Sequence variants of a minibinder against the Schistosoma mansoni 14 kDa fatty acid-binding protein

The target is the 14 kDa fatty acid-binding protein of Schistosoma mansoni.

Target sequence: MSSFLGKWKLSESHNFDAVMSKLGVSWATRQIGNTVTPTVTFTMDGDKMTMLTESTFKNLSCTFKFGEEFDEKTSDGRNVKSVVEKNSESKLTQTQVDPKNTTVIVREVDGDTMKTTVTVGDVTAIRNYKRLS

Starting minibinder sequence: GNVYKEEEKNSSPEEIERLFNRMPKSTQRGLAEMARAEGKRRTGRDEFTPKETMAIVVEILEEAVKKLPQ

Predicted structure:
């Protein structure tokens, strides 16, 4: 099925502070975001994917069908309309829209590495994960 | 329907301090400066022990965690 299935741990993060700043996240909260190393778990039940993000201070879960809009509260606190497109068994593109910003998150799996880019306007962060299972 | 769930975890001062210790030194310094400024507002003093400073740093971070959305 999908190469995304399983559990992943954040191993690298570049320019995430700039993306969070663009989204209006306060300085102190950005320091928390720059330091925590969450895990992400993908599971499937029928045609629905669940993405579970776990960290020291907060767990977030969302369940969605590819191509269908859903409401999401992001880890940085925005209420967004979100759509996840399945580009391939190893590539997902998520678009999050709120009144001020559009955030595009591209996730691409290559073996035991998941490369994630987060783009808001002209700012892009890279956040790479390693497979735990 | 609502396909989203959020669970906030309780955090202890010890967990907050471990978080602080994992932060870059420049960030630790910035938080310490914020804490000293707050200590001065509370007490009128200009000097604080590391323990006093850390207690206020923990408060700053606890508030930052609480402002994470539901």
């Amino acid at each position: 099925m999908s190469s995304f299935l399983g559990k992943w741990k954040l191993s690298e993060s570049h320019n995430f502070d700039a993306v969070m700043s663009k989204l209006g996240v306060s300085w102190a909260t950005r320091q928390i975001g720059n330091t925590v190393t969450p895990t992400v778990t993908f599971t499937m039940d029928g045609d629905k994917m669940t993405m579970l993000t776990e960290s020291t201070f907060k767990n977030l879960s969302c369940t969605f069908k590819f191509g269908e809009e859903f409401d999401e509260k992001t880890s940085d606190g925005r209420n967004v309309k979100s759509v996840v497109e399945k580009n391939s068994e190893s590539k997902l593109t998520q678009t999050q829209v709120d009144p001020k910003n559009t955030t595009v998150i591209v996730r691409e799996v290559d073996g035991d590495t998941m490369k994630t880019t987060v783009t808001v306007g002209d700012v892009t962060a890279i956040r790479n994960y390693k497979r735990l299972s | 329907g609502n396909v989203y769930k959020e669970e906030e975890k309780n955090s202890s001062p010890e967990e907050i301090e471990r978080l602080f210790n994992r932060m870059p030194k420049s960030t630790q310094r910035g938080l310490a400066e914020m804490a000293r400024a707050e200590g001065k507002r509370r007490t009128g003093r200009d000097e604080f022990t590391p323990k006093e400073t850390m207690a206020i740093v923990v408060e700053i971070l606890e508030e930052a965690v609480k402002k994470l959305p539901q």

Nothing here rests on measurement; every structure and outcome is a prediction.

Trial 1 makes the binder mutation Val3→Asn, which is expected to give a stronger binder. Both residues pair with target Thr63 through the backbone and touch target Phe70, although asparagine gives up valine's packing against Thr63. These contacts do not readily explain the gain. The variant becomes the running best.

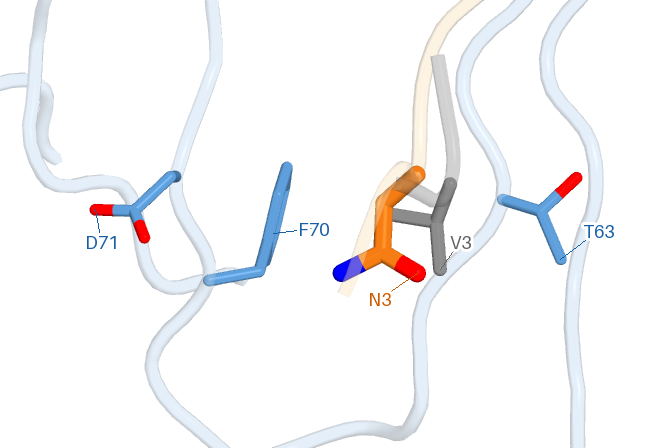
Val3→Asn beside target Thr63, Phe70 and Asp71, with the old side chain in gray, the new one in orange and target residues in blue. In every panel, a dashed line is a polar contact in that particular model; the text follows the consensus of the predictions, so the two can differ.

Trial 2, Arg22→Met/Met23→Leu, leaves the design about as likely to bind, by the model. Binder Met22 stays against target Thr35 but lacks arginine's hydrogen bond to its backbone. Binder position 23 keeps target Gln31 and exchanges Ile32 for Thr35. The losses and gains may offset each other, and neither mutation is kept.

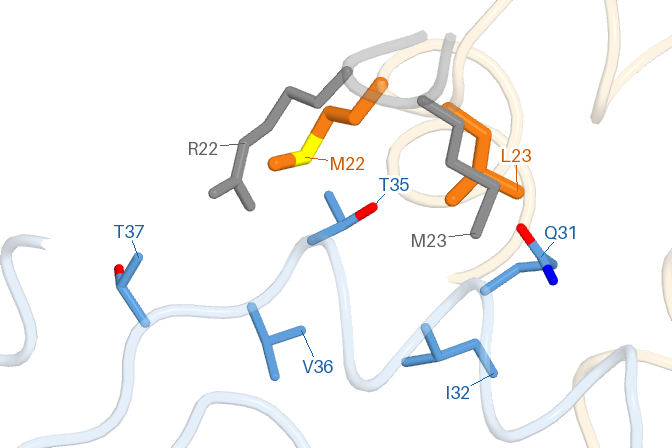
Arg22→Met/Met23→Leu near target Gln31, Ile32 and Thr35.

In trial 3, Lys67→Pro is expected to make a slightly stronger binder. Either residue, at the end of the binder's third helix, only grazes target Thr29, Lys58, Ser75 and Asp76. Proline might restrain the tail that follows, but no change in contacts accounts for the result. Pro67 is carried forward.

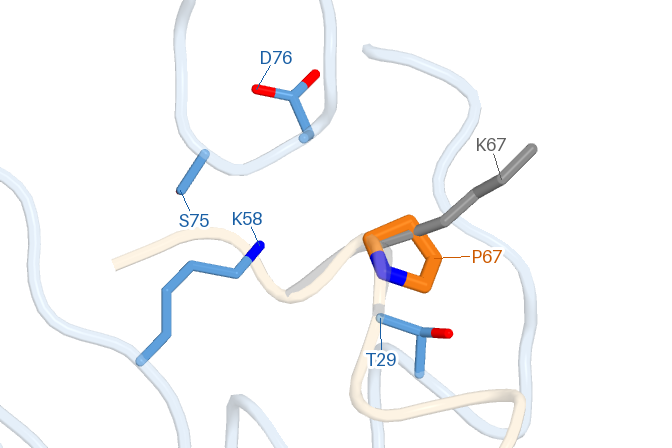
Lys67→Pro near target Thr29, Lys58, Ser75 and Asp76.

Trial 4 combines Asn3→Val/Lys5→Tyr, with little change in predicted binding. The backbone bonds to target Thr63 and Ser61 persist. Binder position 3 loses the Phe70 contact and a side-chain bond to Thr63 that asparagine shows in the running best, while Tyr5 leans on target Ser61. Tyrosine may compensate for the reversal at position 3, but it is not tested alone. The running best stands.

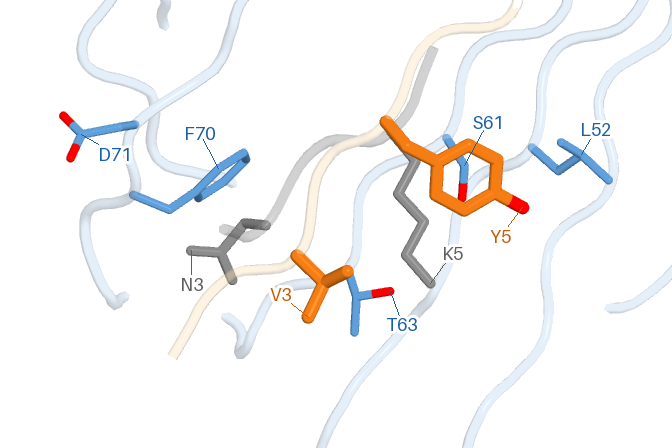
Asn3→Val/Lys5→Tyr alongside target Ser61, Thr63 and Phe70.

With Leu19→Tyr, the design in trial 5 is expected to be a far weaker binder. Leucine, in the binder's first helix, sits against target Ile32, Thr35 and Phe57. Tyrosine retains these partners, reaches Val36 and adds hydrogen bonds, while the distant binder Asn3 loses its side-chain contacts. The larger, more polar ring plausibly fits this mostly hydrophobic patch only by shifting the binder. Leu19 is retained.

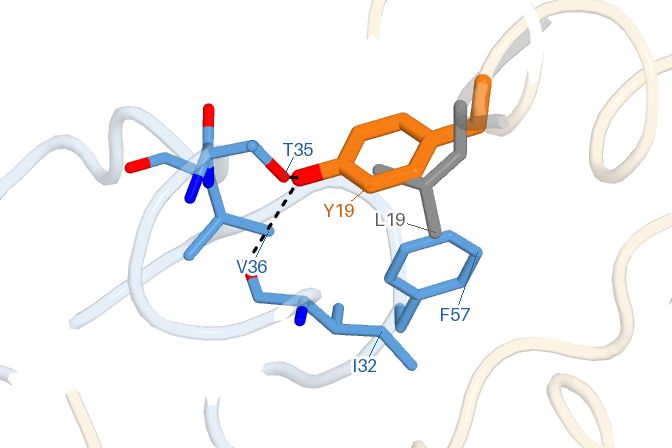
Leu19→Tyr among target Ile32, Thr35, Val36 and Phe57.

Trial 6, Tyr4→Ser/Glu33→Arg, makes binding neither more nor less likely, by the model. On the binder's strand, tyrosine lies against target Leu60 and Lys73; serine instead meets Cys62 and Glu72 and hydrogen-bonds to the Lys73 backbone, perhaps an even exchange. Binder position 33 makes no lasting contact with either side chain, and binder Arg22 loses its hold on target Thr35. Both mutations are dropped.

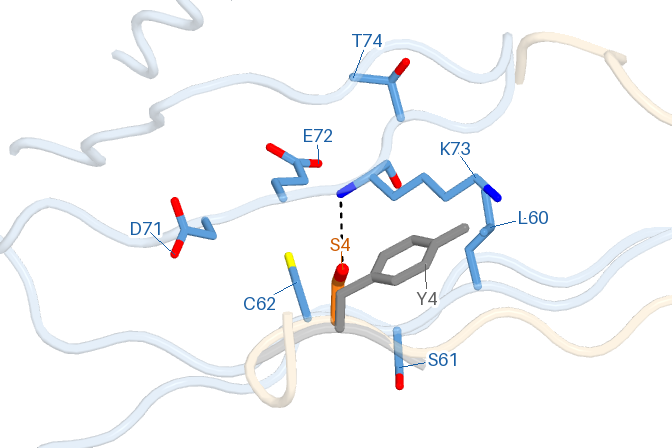
Tyr4→Ser with target Leu60, Cys62, Glu72 and Lys73.

In trial 7, Ala64→Gln yields what is expected to be a weaker binder. Alanine, in the third helix, rests against target Ala28 and Thr29. Glutamine adds hydrogen bonds to target Ser26 and Thr29, but binder Leu19 and Met23 both lose contact with target Ile32. A likely reading is that the new polar bonds do not repay the disturbed hydrophobic packing. Ala64 stays.

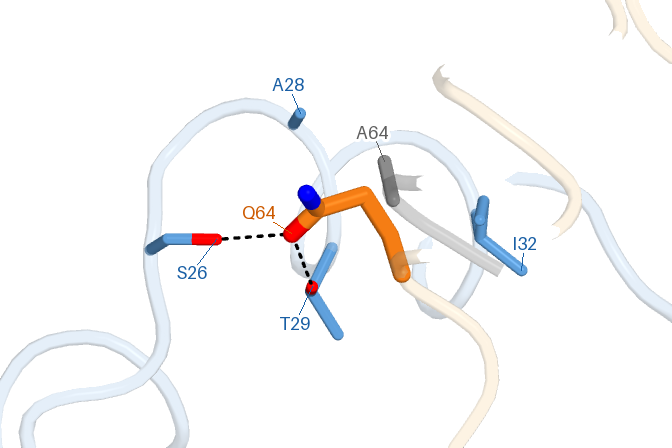
Ala64→Gln beside target Ser26, Ala28, Thr29 and Ile32.

Trial 8 introduces Tyr4→Thr/Thr27→Ser, and the model finds the design more likely to bind. Binder Thr4 keeps tyrosine's contacts with target Leu60 and Lys73 and also bonds to the Lys73 backbone. Threonine offers a hydroxyl, like serine, but its branched shape suits a strand. Binder Ser27 preserves the hydrogen bond to target Gln31 while losing contact with Trp27. Neither mutation can be credited separately, and both enter the running best.

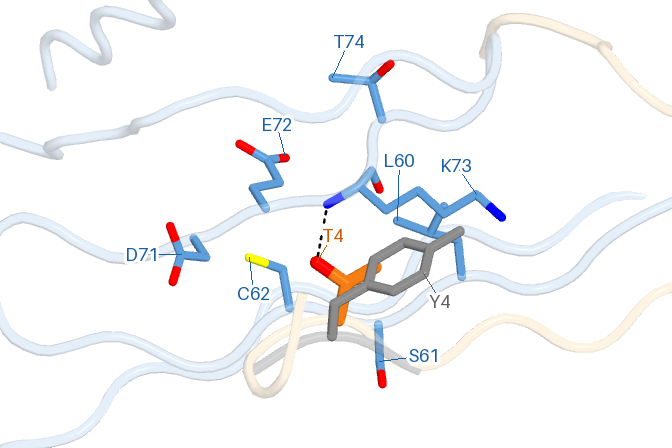
Tyr4→Thr with target Leu60, Cys62, Glu72 and Lys73.

Trial 9, Ala64→His/Leu68→Tyr, is expected to bind about as strongly as the running best. Binder His64 still meets target Ala28 and Thr29. Binder Tyr68 extends leucine's contacts with target Ile32 and Phe57 to include Val36 and a hydrogen bond to Ser55. Elsewhere, binder Glu6 loses its salt bridge to target Lys58, and binder Val65 parts from target Ile32, which may cancel the gains. The pair is not adopted.

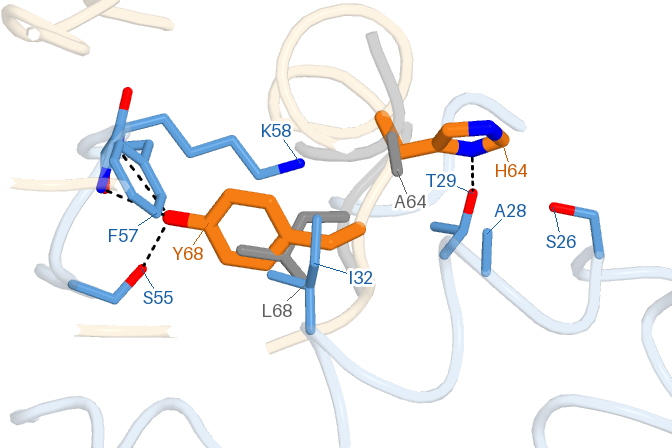
Ala64→His/Leu68→Tyr near target Ala28, Thr29, Ile32, Ser55, Phe57 and Lys58.

In trial 10, Glu6→Ile/Pro67→Tyr makes the design slightly more likely to bind, by the model. Binder position 6 trades its salt bridge with target Lys58 for nonpolar contact with Lys58, Leu60 and Lys73; lysine's long hydrocarbon stem can accommodate such a neighbor. Binder Tyr67, like proline, only brushes the target. The contacts point toward Ile6, although the paired change leaves this unproven. Both are carried forward.

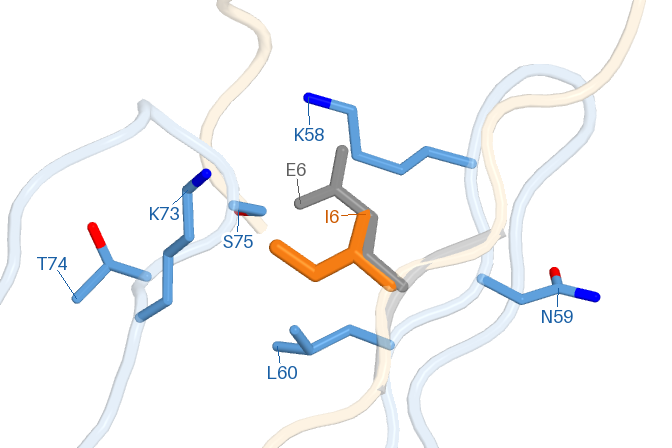
Glu6→Ile beside target Lys58, Leu60 and Lys73.

Trial 11 tests Glu8→Val/Asn10→Leu, and predicted binding is essentially unchanged. Binder Glu8 forms a salt bridge with target Lys58, whereas valine hardly reaches the target. Binder position 10 has no steady partner before or after. The salt bridge thus appears dispensable in this setting. The running best remains as it was.

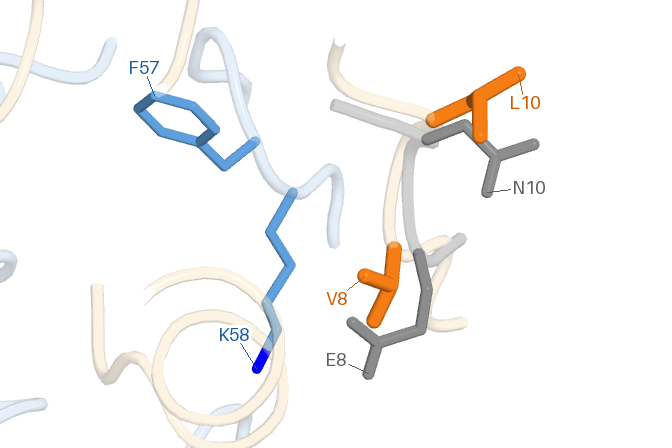
Glu8→Val/Asn10→Leu near target Phe57 and Lys58.

In trial 12, Val65→Met is expected to give neither a stronger nor a weaker binder. Both side chains contact target Ile32 and Phe57, suggesting that either hydrophobic residue serves. The variant gains a backbone hydrogen bond to target Lys58, but binder Ile16 loses touch with target Phe57. Val65 is kept.

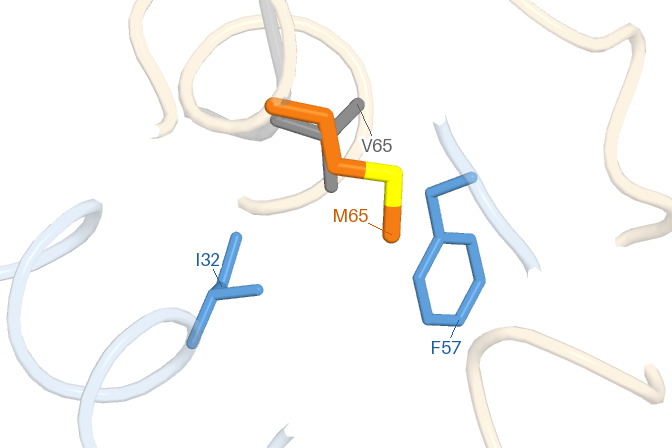
Val65→Met against target Ile32 and Phe57.

Trial 13 applies Arg22→Met/Met23→Leu to the current running best, and the modelled likelihood of binding again holds level. Binder Met22 touches target Thr35 without arginine's hydrogen bond, and binder Leu23 keeps target Gln31 and Thr35 but not Ile32. This stretch seems tolerant of modest changes. Neither mutation is taken forward here.

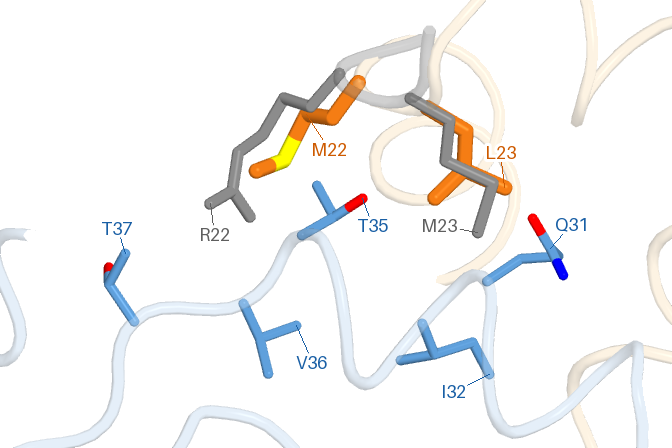
Arg22→Met/Met23→Leu with target Gln31, Ile32, Thr35 and Val36.

Trial 14, Leu31→Ala/Gln70→Ser, leaves the design less likely to bind, by the model. Shortening binder Leu31 nearly removes its contact with target Trp27. At the binder's C terminus, serine hydrogen-bonds to target Ser75 but loses glutamine's bonds to Ser55 and the Lys58 backbone. Either loss of reach could be responsible, and both mutations are discarded.

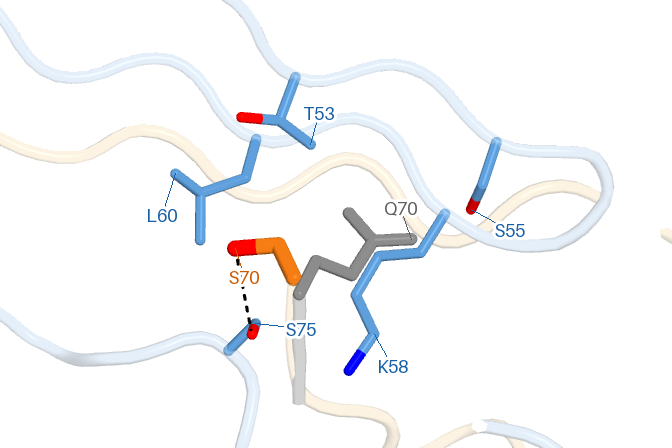
Gln70→Ser among target Thr53, Ser55, Lys58 and Ser75.

In trial 15, the Ile16→Tyr/Arg22→Met variant is expected to be a stronger binder. Binder Tyr16 takes over isoleucine's contact with target Phe57, bringing aromatic rings together, while binder Met22 rests on target Thr35 without the former hydrogen bond. Binder Ser11 and Glu15 also engage target Thr56. Because Met22 brings no gain when paired with Leu23, Tyr16 is the likelier contributor, though no variant isolates it. Both mutations are kept.

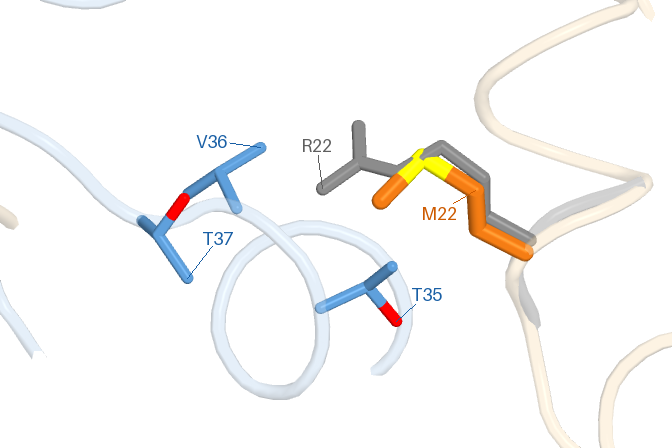
Arg22→Met beside target Thr35, Val36 and Thr37.

The overall best is the design from trial 15, which is expected to be a far stronger binder than the start and has a confidently predicted interface. It carries Val3→Asn/Tyr4→Thr/Glu6→Ile/Ile16→Tyr/Arg22→Met/Thr27→Ser/Lys67→Tyr.

Final sequence: GNNTKIEEKNSSPEEYERLFNMMPKSSQRGLAEMARAEGKRRTGRDEFTPKETMAIVVEILEEAVKYLPQ

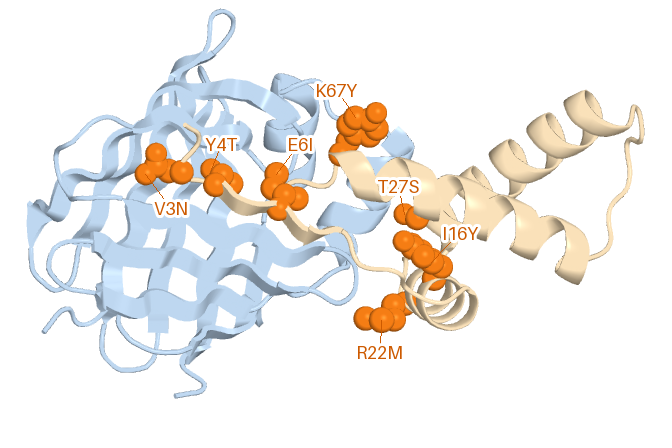
The final complex, with the target in pale blue, the binder in pale orange and side chains that differ from the start as orange spheres.

For this target, the predictions favor a binder strand whose positions 3, 5, 7 and 9 pair through the backbone with target Thr63, Ser61, Asn59 and Phe57. Along it, they prefer asparagine at 3 and, on the evidence of paired mutations, a small branched hydroxyl residue at 4 and a branched hydrophobic one at 6. Target Ile32, Thr35 and Phe57 are best covered by largely nonpolar binder side chains: an aromatic at 16, leucine at 19, and aliphatic residues or methionine at 22, 23, 61, 65 and 68. The favored design also keeps Leu31 against target Trp27, a small hydroxyl residue at 27 for target Gln31, Pro69 against target Phe16, Met20 and Val25, and a long polar Gln70 reaching target Ser55 and Lys58.

The predictions argue most strongly against tyrosine at binder position 19, and also against glutamine at 64, although histidine is tolerated there alongside Tyr68. Shortening positions 31 and 70 together is likewise disfavored. In general, they favor preserving the fit around target Ile32 and Phe57 over enlarging a side chain to gain hydrogen bonds.